# Side-chain swaps in a minibinder for Daphnia U6 snRNA phosphodiesterase

The site on Daphnia U6 snRNA phosphodiesterase posed a problem of mixed chemistry. A long, proline-rich loop interspersed greasy side chains with charged ones and ran into a strand with backbone groups available for pairing. A separate patch set aromatic rings beside an arginine. A 90-residue minibinder had to cover nonpolar surface while accommodating the polar groups around it.

Target sequence: MDMIAAAYGCESDEEDSDPWASSRVSAKRTIGRDEEFSSRPFKKVPNRLPAPKLITHEEPDEVVDDPSQHGNRIRSFPHERGNWASFIYLPWEGDSNFVNSVELITQCFQNYGIELQICDDFHISLTKTFILRHHWIEGFVNSVKKQLNGISRPFQLLGTNVLSVYTNEERNRTFLAINIEDPSGMLNVLTQKMDSCMIEYQLPTFYKEACHHVSIAWCVCDKKEELEKIAAGLKLEIEQTACNMAEVRCKIGNLVKRL

Starting binder sequence: MEILAEQVYEILDNDGEIWEVHVEGLKIGGRREIYIVLPYGKLIVEAHQEIDTDDRDEIEEFAEEGFELFAEELRKKFANLSNLKTRRVQ

The two are predicted to dock like this:
Amino acid sequence: MDMIAAAYGCESDEEDSDPWASSRVSAKRTIGRDEEFSSRPFKKVPNRLPAPKLITHEEPDEVVDDPSQHGNRIRSFPHERGNWASFIYLPWEGDSNFVNSVELITQCFQNYGIELQICDDFHISLTKTFILRHHWIEGFVNSVKKQLNGISRPFQLLGTNVLSVYTNEERNRTFLAINIEDPSGMLNVLTQKMDSCMIEYQLPTFYKEACHHVSIAWCVCDKKEELEKIAAGLKLEIEQTACNMAEVRCKIGNLVKRL
Amino acid sequence: MEILAEQVYEILDNDGEIWEVHVEGLKIGGRREIYIVLPYGKLIVEAHQEIDTDDRDEIEEFAEEGFELFAEELRKKFANLSNLKTRRVQ
Repeated sequence: MDMIAAAYGCESDEEDSDPWASSRVSAKRTIGRDEEFSSRPFKKVPNRLPAPKLITHEEPDEVVDDPSQHGNRIRSFPHERGNWASFIYLPWEGDSNFVNSVELITQCFQNYGIELQICDDFHISLTKTFILRHHWIEGFVNSVKKQLNGISRPFQLLGTNVLSVYTNEERNRTFLAINIEDPSGMLNVLTQKMDSCMIEYQLPTFYKEACHHVSIAWCVCDKKEELEKIAAGLKLEIEQTACNMAEVRCKIGNLVKRL
Repeated sequence: MEILAEQVYEILDNDGEIWEVHVEGLKIGGRREIYIVLPYGKLIVEAHQEIDTDDRDEIEEFAEEGFELFAEELRKKFANLSNLKTRRVQ
């Protein structure tokens, strides 16, 4: 006797009609399994596992993603419940001179007919965007903290006057960025340490994309060649910005962990 | 992380709504676990349990057992799931 007959047995015990069964016939004709719902297991299952401990949490509202994050990835991630889009970064705290330089740069592009939206938060990414399962978060954060033990802080990074242009993976966004100089070599140390954590969790590593930058503005569509042409022709007298880095942050979905 | 088994179930709640439950046998760093997730309205309900086997047939059986135990805990913990019904769809 197949599952349909078992469903009849269960139905005869309980409800005479099943409005859901009618709804499912109309809605699910393409992938159809004929099996009915059951209130009990359809076969005996060995009791080799203890009763599980349920972990319940609310899925946070979608955080407005920083479109400058890696330039490429955040909006192309498939949204799936139980998956926590994450990355590790250094916050870049620009002084008024940096902010004024960003505004000057974006105005220059606007004068060429390219309307750029200034990034909300500036940062230097230490990883690609990666996905965590909720129950790995605590162990992952602890692994990162362990890798960061003994890192000399603060250390200085230099924002240059060199512009670079990137697209996201889907090529539906284009990002303008300032290149970063790393006189202490600490960015390479940090990215290697973060890559060790990525390898432990079989997540993508960053080392093949070792060009560090701070995205400052972005636009819709793939305008990479257009922005590069404009950037190459710009003669901007902007002050080099120095920033002292003391804080590593990990964004995990809507949450930000200070490491 | 290596996914060693994947199963998908549907549960029917007391209001007649259908919810999808994903069950995975995972290997991470030499450890193996059964991981179960149910997105349920605004909630995410999860469970994980370590297992000690590399046998693919055994891992599939653990995933099936894990789901049945998970479903039983749902019946105990959520009023609207107290009479839930299940079926395997993958």

All structures and effects reported here were computed, and none was measured. Each candidate was compared with the reference, the best design up to that point, beginning with the starting binder. Swaps always refer to binder residues.

## Arg87Thr

The complex with the binder bearing Arg87Thr was predicted to be about as tight as the reference complex. In the binder's fifth strand, Arg87 had hydrogen-bonded to the backbone of target Glu35 and rested against target Glu36 and Phe37. The shorter threonine made no lasting contact, the pose moved, and binder Glu10, Leu12 and Ile18 also left Phe37. These contacts appeared dispensable in the starting design. The swap was not kept.

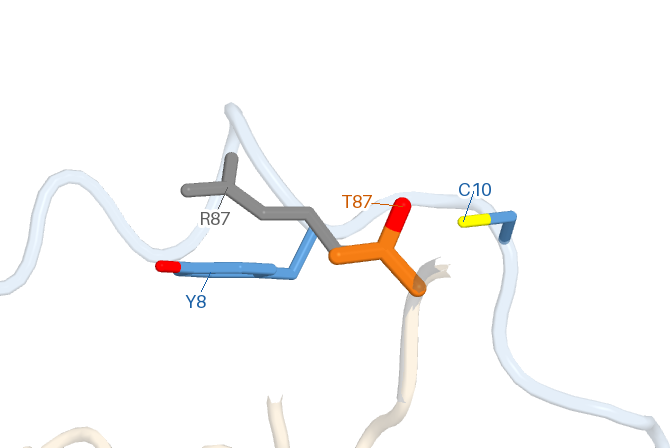
Arg87Thr near target Tyr8 and Cys10, with the old binder laid onto the new pose; the old side chain is gray, the new one orange and target residues blue. These views use one predicted model apiece and draw its polar contacts as dashes; the description keeps to bonds found in a majority of the models.

## Ile11Met + Glu46Asp

Under Ile11Met + Glu46Asp, predicted binding was worse, and the pair was dropped. Ile11, in the first strand, had only grazed target Phe37. Glu46, in the fourth, had paired its backbone with target Ile55 and lain against target His57. The candidate had no reliable pose. Aspartate is shorter and less suited to strands than glutamate, which may have disturbed the pairing, but neither swap was tested alone.

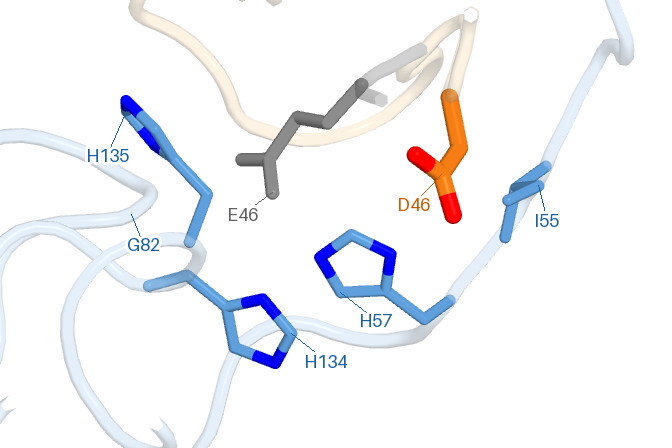
Glu46Asp with target Ile55, His57 and His135.

## Glu2Leu + Val45Ala

Glu2Leu + Val45Ala amounted to a predicted downgrade and was discarded. Glu2, in the first strand, had brushed target Gln202, while Val45, in the fourth, had sat against target Leu54. No dependable pose emerged. Alanine offers less nonpolar surface and weaker strand preference than valine, a plausible cost that could not be separated from the effect of Glu2Leu.

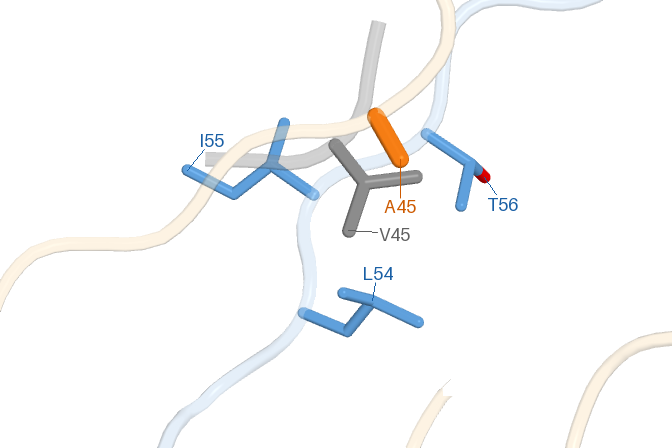
Val45Ala with target Leu54, Ile55 and Thr56.

## Met1Trp

With Met1Trp, the modelled complex was likely far tighter than with the reference. At the binder's N-terminus, methionine had touched target Trp136 and Gln202 and hydrogen-bonded to Tyr201 and Gln202. Tryptophan kept Trp136, added target Ile131, Arg133 and Leu203, and formed backbone hydrogen bonds with Tyr201 and Gln202. Its broad indole ring probably filled this patch better, since it can lie against both aliphatic groups and arginine.

As the pose adjusted, binder Gly29 and Glu33 gained hydrogen bonds to target Gln202 and Trp136, respectively, while binder Lys42 lost its backbone pairing with target Glu59. This candidate became the reference.

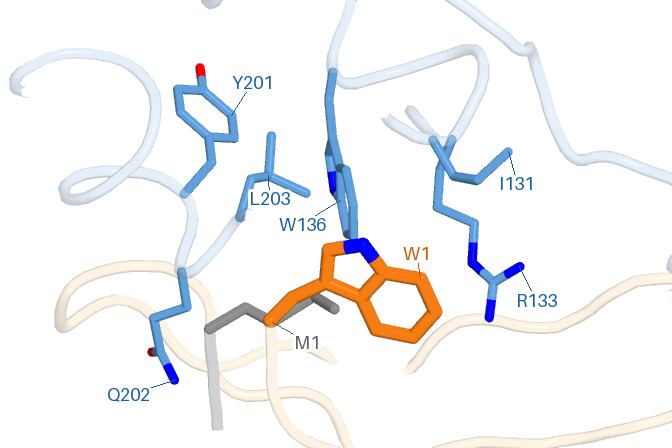
Met1Trp among target Ile131, Arg133, Trp136, Tyr201, Gln202 and Leu203.

## Trp1Met + Gln49Trp + Val89Ile

Under Trp1Met + Gln49Trp + Val89Ile, computed binding was far worse. The restored methionine gave up target Ile131, Arg133 and Leu203, and binder Leu26 and Glu33 lost contact with target Trp136 in the altered pose. In the fourth strand, Trp49 kept glutamine's contacts with target Leu49, Pro52 and the Pro50 backbone, and added packing against Pro50. Position 89, in the fifth strand, had no stable contact in either form. Removal of Trp1 was the likeliest cause, given its effect alone. The reference stood.

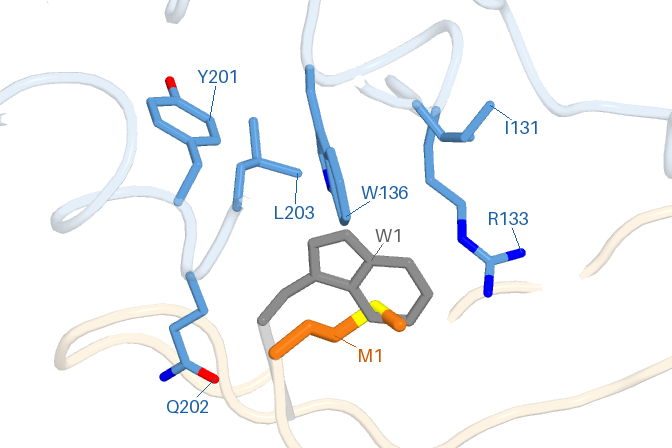
Trp1Met with target Ile131, Arg133, Trp136 and Leu203.

## Ala63Met + Phe70Tyr

Ala63Met + Phe70Tyr registered as a predicted upgrade and became the reference. Both positions lay in the binder's helix. Residue 63 made no persistent target contact before or after, and tyrosine leaned on target Leu54 as phenylalanine had. The pose shifted: binder Glu33 gained packing against target Trp136 and binder Gln49 against target Pro50, while binder Gly41 lost a hydrogen bond to target Arg81. The benefit may have been indirect and could not be assigned to either swap.

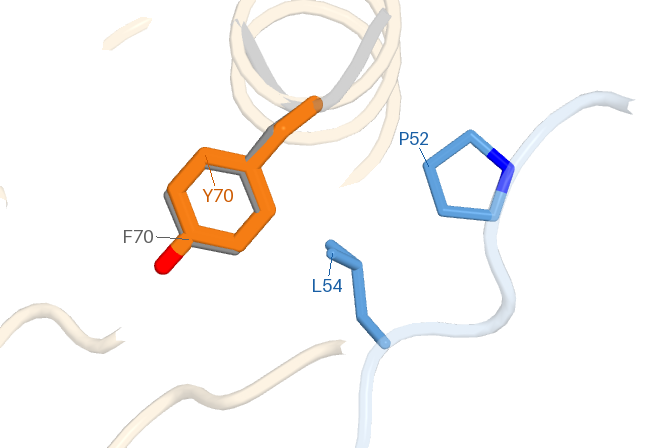
Phe70Tyr beside target Pro52 and Leu54, with the old binder laid onto the new pose.

## Glu20Met + Arg87Met

The complex carrying Glu20Met + Arg87Met was expected to be far looser than the reference complex. Glu20, in the second strand, had no regular target partner, while Arg87 had lain against target Glu36 and Phe37. Both swaps replaced a charge with a nonpolar chain, and no credible pose remained. Because Arg87 had been replaceable earlier, its lost contacts were an incomplete explanation. Neither swap was kept.

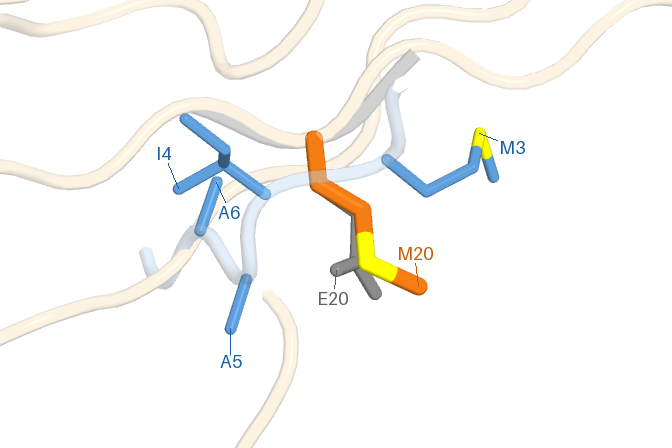
Glu20Met near target Met3, Ile4, Ala5 and Ala6, with the variant laid onto the earlier design's pose.

## Glu33Gln

Under Glu33Gln, modelled binding was far worse, and the swap was rejected. In the third strand, glutamate had both hydrogen-bonded to and packed against target His135 and Trp136. Glutamine retained the hydrogen bonds but not the packing, and binder Gln49 slipped off target Pro50 as the pose changed. The two side chains are nearly the same size, so the negative charge probably mattered, perhaps because a carboxylate accepts hydrogen bonds from ring NH groups more strongly than an amide does.

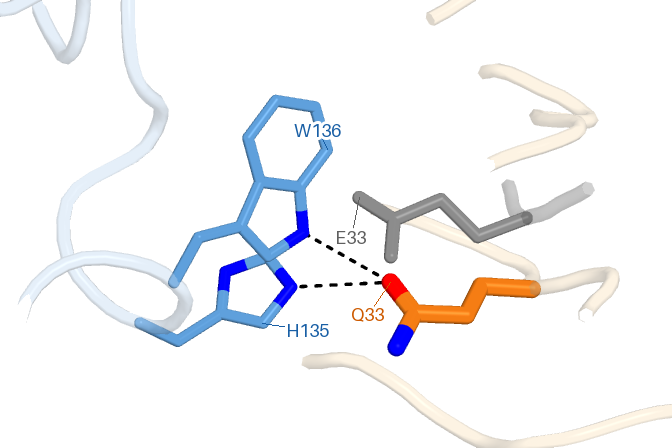
Glu33Gln with target His135 and Trp136.

## Gln7Leu + Tyr35Thr + Glu64Thr

Gln7Leu + Tyr35Thr + Glu64Thr represented a large predicted downgrade and was set aside. Gln7, in the first strand, had no consistent contact. Tyr35, in the third, had covered target Arg133 and His135, and helical Glu64 had formed a salt bridge with target Lys43. The candidate could not be placed with confidence. Threonine supplies neither a ring nor a charge, so either lost interaction could have contributed.

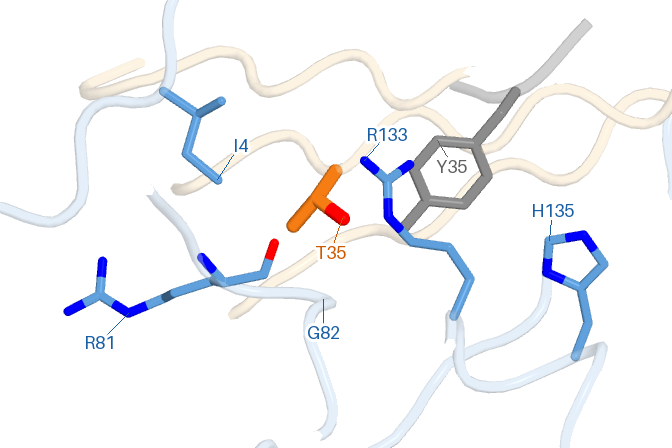
Tyr35Thr with target Arg133 and His135, with the variant laid onto the earlier design's pose.

## Glu17Tyr

The binder bearing Glu17Tyr was predicted to form a far looser complex than the reference did. Glu17, in the second strand, had held no steady contact, yet exchanging it for a bulky, neutral ring left no reliable pose. The contacts did not explain this result, and glutamate was retained.

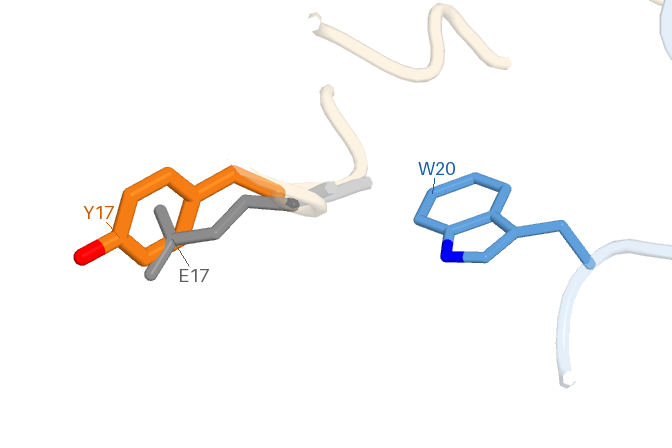
Glu17Tyr near target Trp20, with the variant laid onto the earlier design's pose.

## Trp1Met + Gln49Trp + Phe62Tyr

Under Trp1Met + Gln49Trp + Phe62Tyr, expected binding was far worse. Methionine still reached target Arg133 and Trp136 and bonded to the Tyr201 and Gln202 backbone, but lost Ile131 and Leu203. Binder Leu26 again left target Trp136. Trp49 added target Pro52 and a hydrogen bond to the Pro50 backbone, whereas helical Tyr62 kept target Leu49 but lost Arg48. This second decline without Trp1 was consistent with a need for its ring, although the other swaps were not isolated. The reference was unchanged.

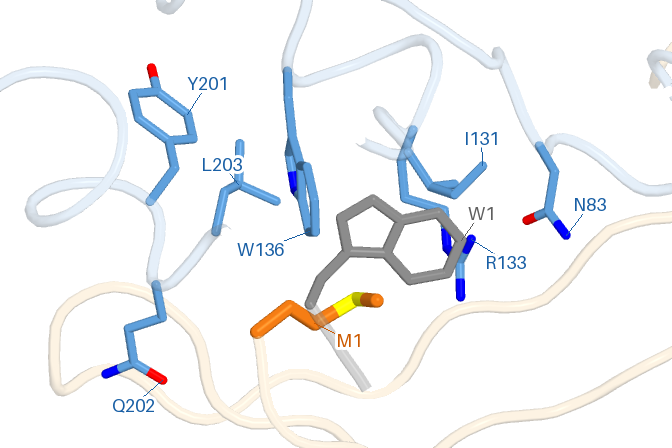
Trp1Met with target Ile131, Arg133, Trp136, Tyr201, Gln202 and Leu203.

## Glu20Val + Pro39Met

Glu20Val + Pro39Met came out as a roughly neutral change in predicted binding and was not adopted. Val20, like glutamate, had no lasting target partner. In the third strand, Pro39 had rested on target Arg81, while the flexible methionine only skimmed target Glu59 and the stretch from His79 to Gly82. The pose moved, and binder Leu43 left target Thr56. A charge at position 20 thus seemed inessential, at least alongside Met39.

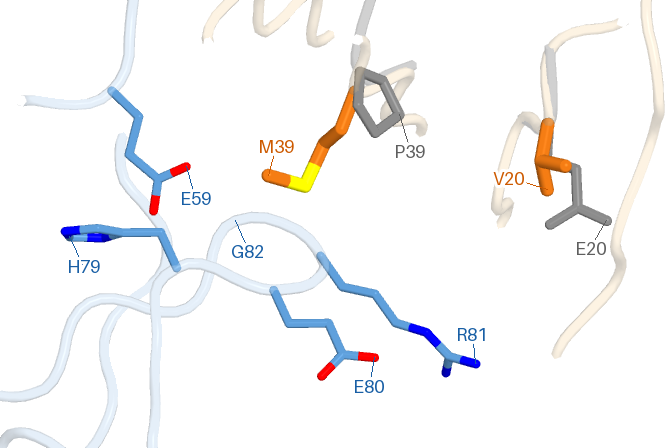
Pro39Met + Glu20Val, with target Glu59 and His79 to Gly82 drawn and the old binder laid onto the new pose.

## Tyr9Gln + Ile28Thr

With Tyr9Gln + Ile28Thr, the computed complex was likely far looser than with the reference. Tyr9, in the first strand, had no stable contact, whereas Ile28, in the second, had nestled against target Trp136 and Tyr201. No trustworthy pose was found. A smaller, polar threonine would cover those rings less well, though losing the ring of Tyr9 might also have mattered. Both swaps were dropped.

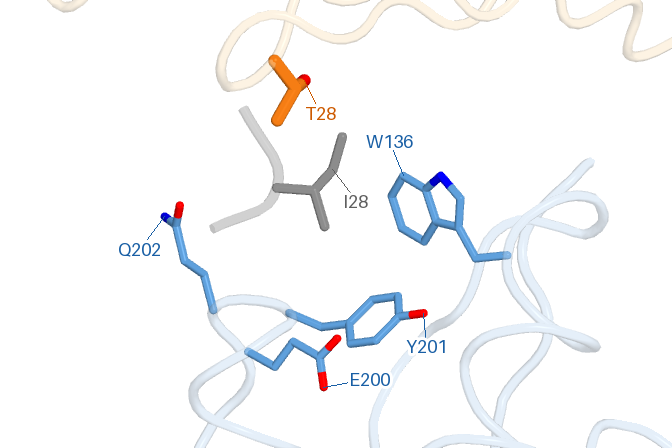
Ile28Thr with target Trp136 and Tyr201, with the variant laid onto the earlier design's pose.

## Tyr9Phe + Ile18Thr

Under Tyr9Phe + Ile18Thr, predicted binding was essentially unaffected. Neither original residue had a firm contact. In a shifted pose, Phe9 met target Phe42, and Thr18, in the second strand, grazed target Phe37. Binder Arg88 also reached Phe42 and binder Arg87 bonded to the backbone of target Glu35, while binder Pro39 left target Arg81. The new contacts brought no net benefit, and the reference stood.

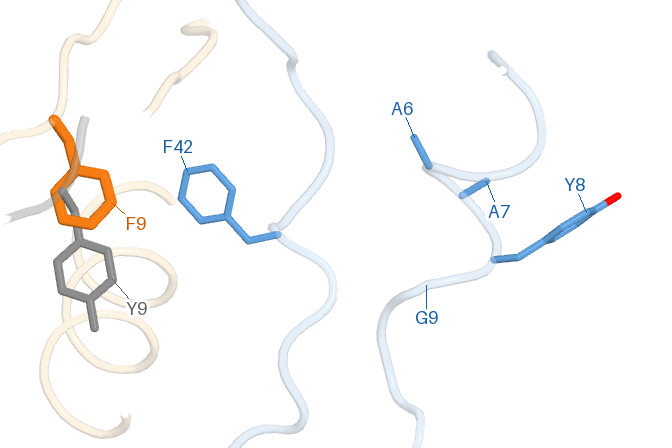
Tyr9Phe with target Tyr8 and Phe42.

## Glu20Ala

Glu20Ala was a large downgrade in modelled binding and was not kept. Although glutamate had no steady target contact, the alanine candidate lacked a confident pose. Charge loss alone fitted poorly, because valine had been tolerated alongside Pro39Met. Valine's strong strand preference may have helped there, but the contacts offered no explanation.

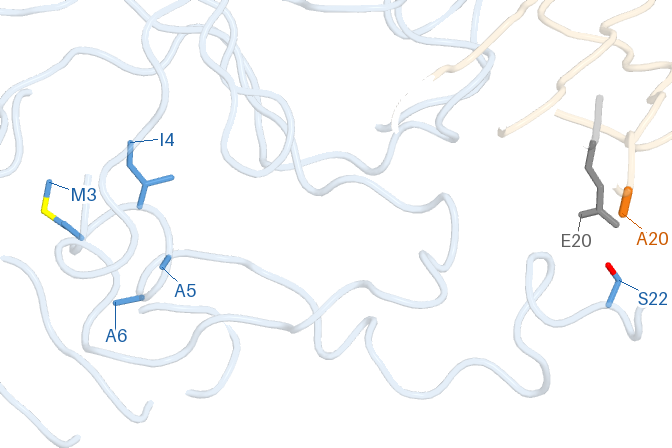
Glu20Ala near target Met3, Ile4, Ala5, Ala6 and Ser22.

## Glu68Gln

The complex bearing Glu68Gln was predicted to differ little from the reference complex. Both side chains lay against target Phe42 from the binder's helix, although the pose shifted. That contact probably depended on the methylene groups they share rather than on charge. Glutamate was retained.

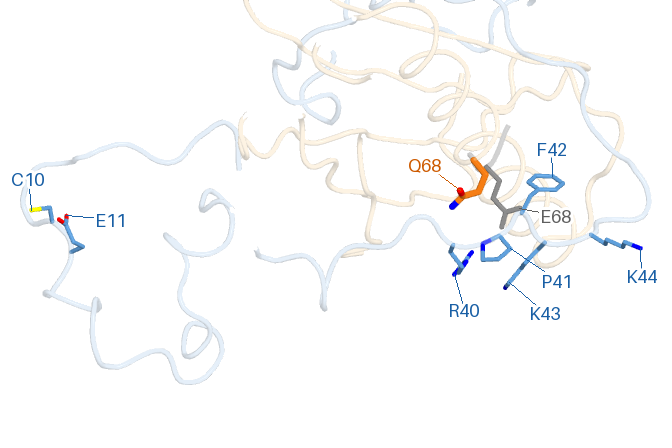
Glu68Gln with target Pro41, Phe42 and Lys43.

## Gly29Leu + Gln49Trp + Glu50Asp

Under Gly29Leu + Gln49Trp + Glu50Asp, predicted binding was better, and all three swaps were carried forward. In a binder loop, Leu29 traded glycine's backbone hydrogen bond to target Gln202 for packing against target Glu200 and Tyr201. Trp49 kept target Leu49 and Pro50 and added Pro52 and a hydrogen bond to the Pro50 backbone. Neighboring residue 50 had no steady contact in either form, and binder Arg87 gained a hydrogen bond to the backbone of target Glu35.

Greater nonpolar coverage was a plausible cause, since aromatic rings sit well against proline, but no swap was isolated. Both earlier Trp49 candidates had lacked Trp1, which may have masked any benefit.

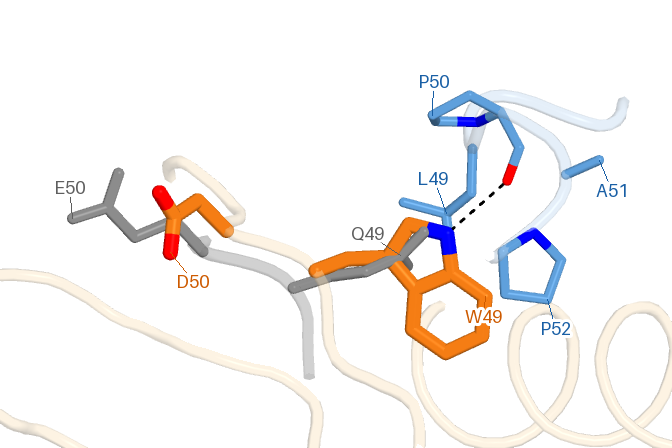
Gln49Trp + Glu50Asp with target Leu49, Pro50, Ala51 and Pro52.

## The resulting design

The best design overall combined Met1Trp + Gly29Leu + Gln49Trp + Glu50Asp + Ala63Met + Phe70Tyr. It was predicted to bind far better than the starting binder, with a confidently modelled interface.

Final binder sequence: WEILAEQVYEILDNDGEIWEVHVEGLKILGRREIYIVLPYGKLIVEAHWDIDTDDRDEIEEFMEEGFELYAEELRKKFANLSNLKTRRVQ

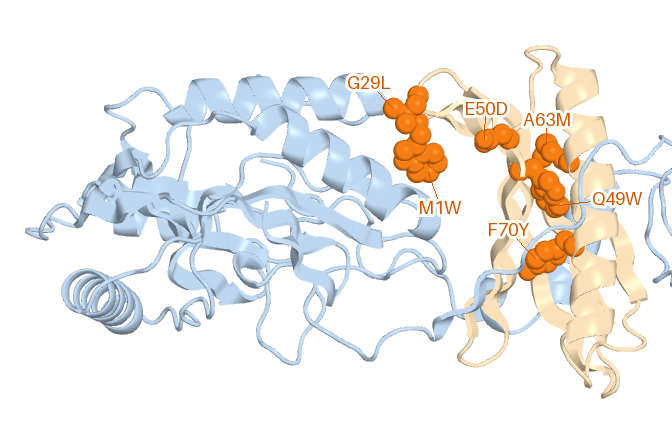
The whole final complex, with the target pale blue, the binder pale orange and side chains that differ from the start as orange spheres.

## What the predictions favored at this site

The clearest preferences lay around target Trp136. The predictions favored tryptophan at binder position 1, spanning target Ile131, Arg133, Trp136 and Leu203, and glutamate at position 33, facing target His135 and Trp136. Evidence from combined swaps also supported nonpolar residues at 28 and 29 against target Tyr201, and an aromatic ring at 35 against target Arg133 and His135.

Along the target's extended segment, the best design paired the backbone of binder residues 42, 44 and 46 with target Glu59, His57 and Ile55. Binder Val45 and Tyr70 covered target Leu54, and binder Trp49 covered target Leu49, Pro50 and Pro52. Binder Glu58, Glu61 and Glu65 formed salt bridges with target Arg48, though they were never varied. Binder positions 68 and 87 tolerated glutamine and threonine, respectively.

The predictions argued against returning position 1 to methionine or neutralizing Glu33 and, less directly, against shortening the side chains at 28, 35, 45 and 46. They also disfavored Glu17Tyr and Glu20Ala, so a binder residue without a target contact could not be assumed free to change.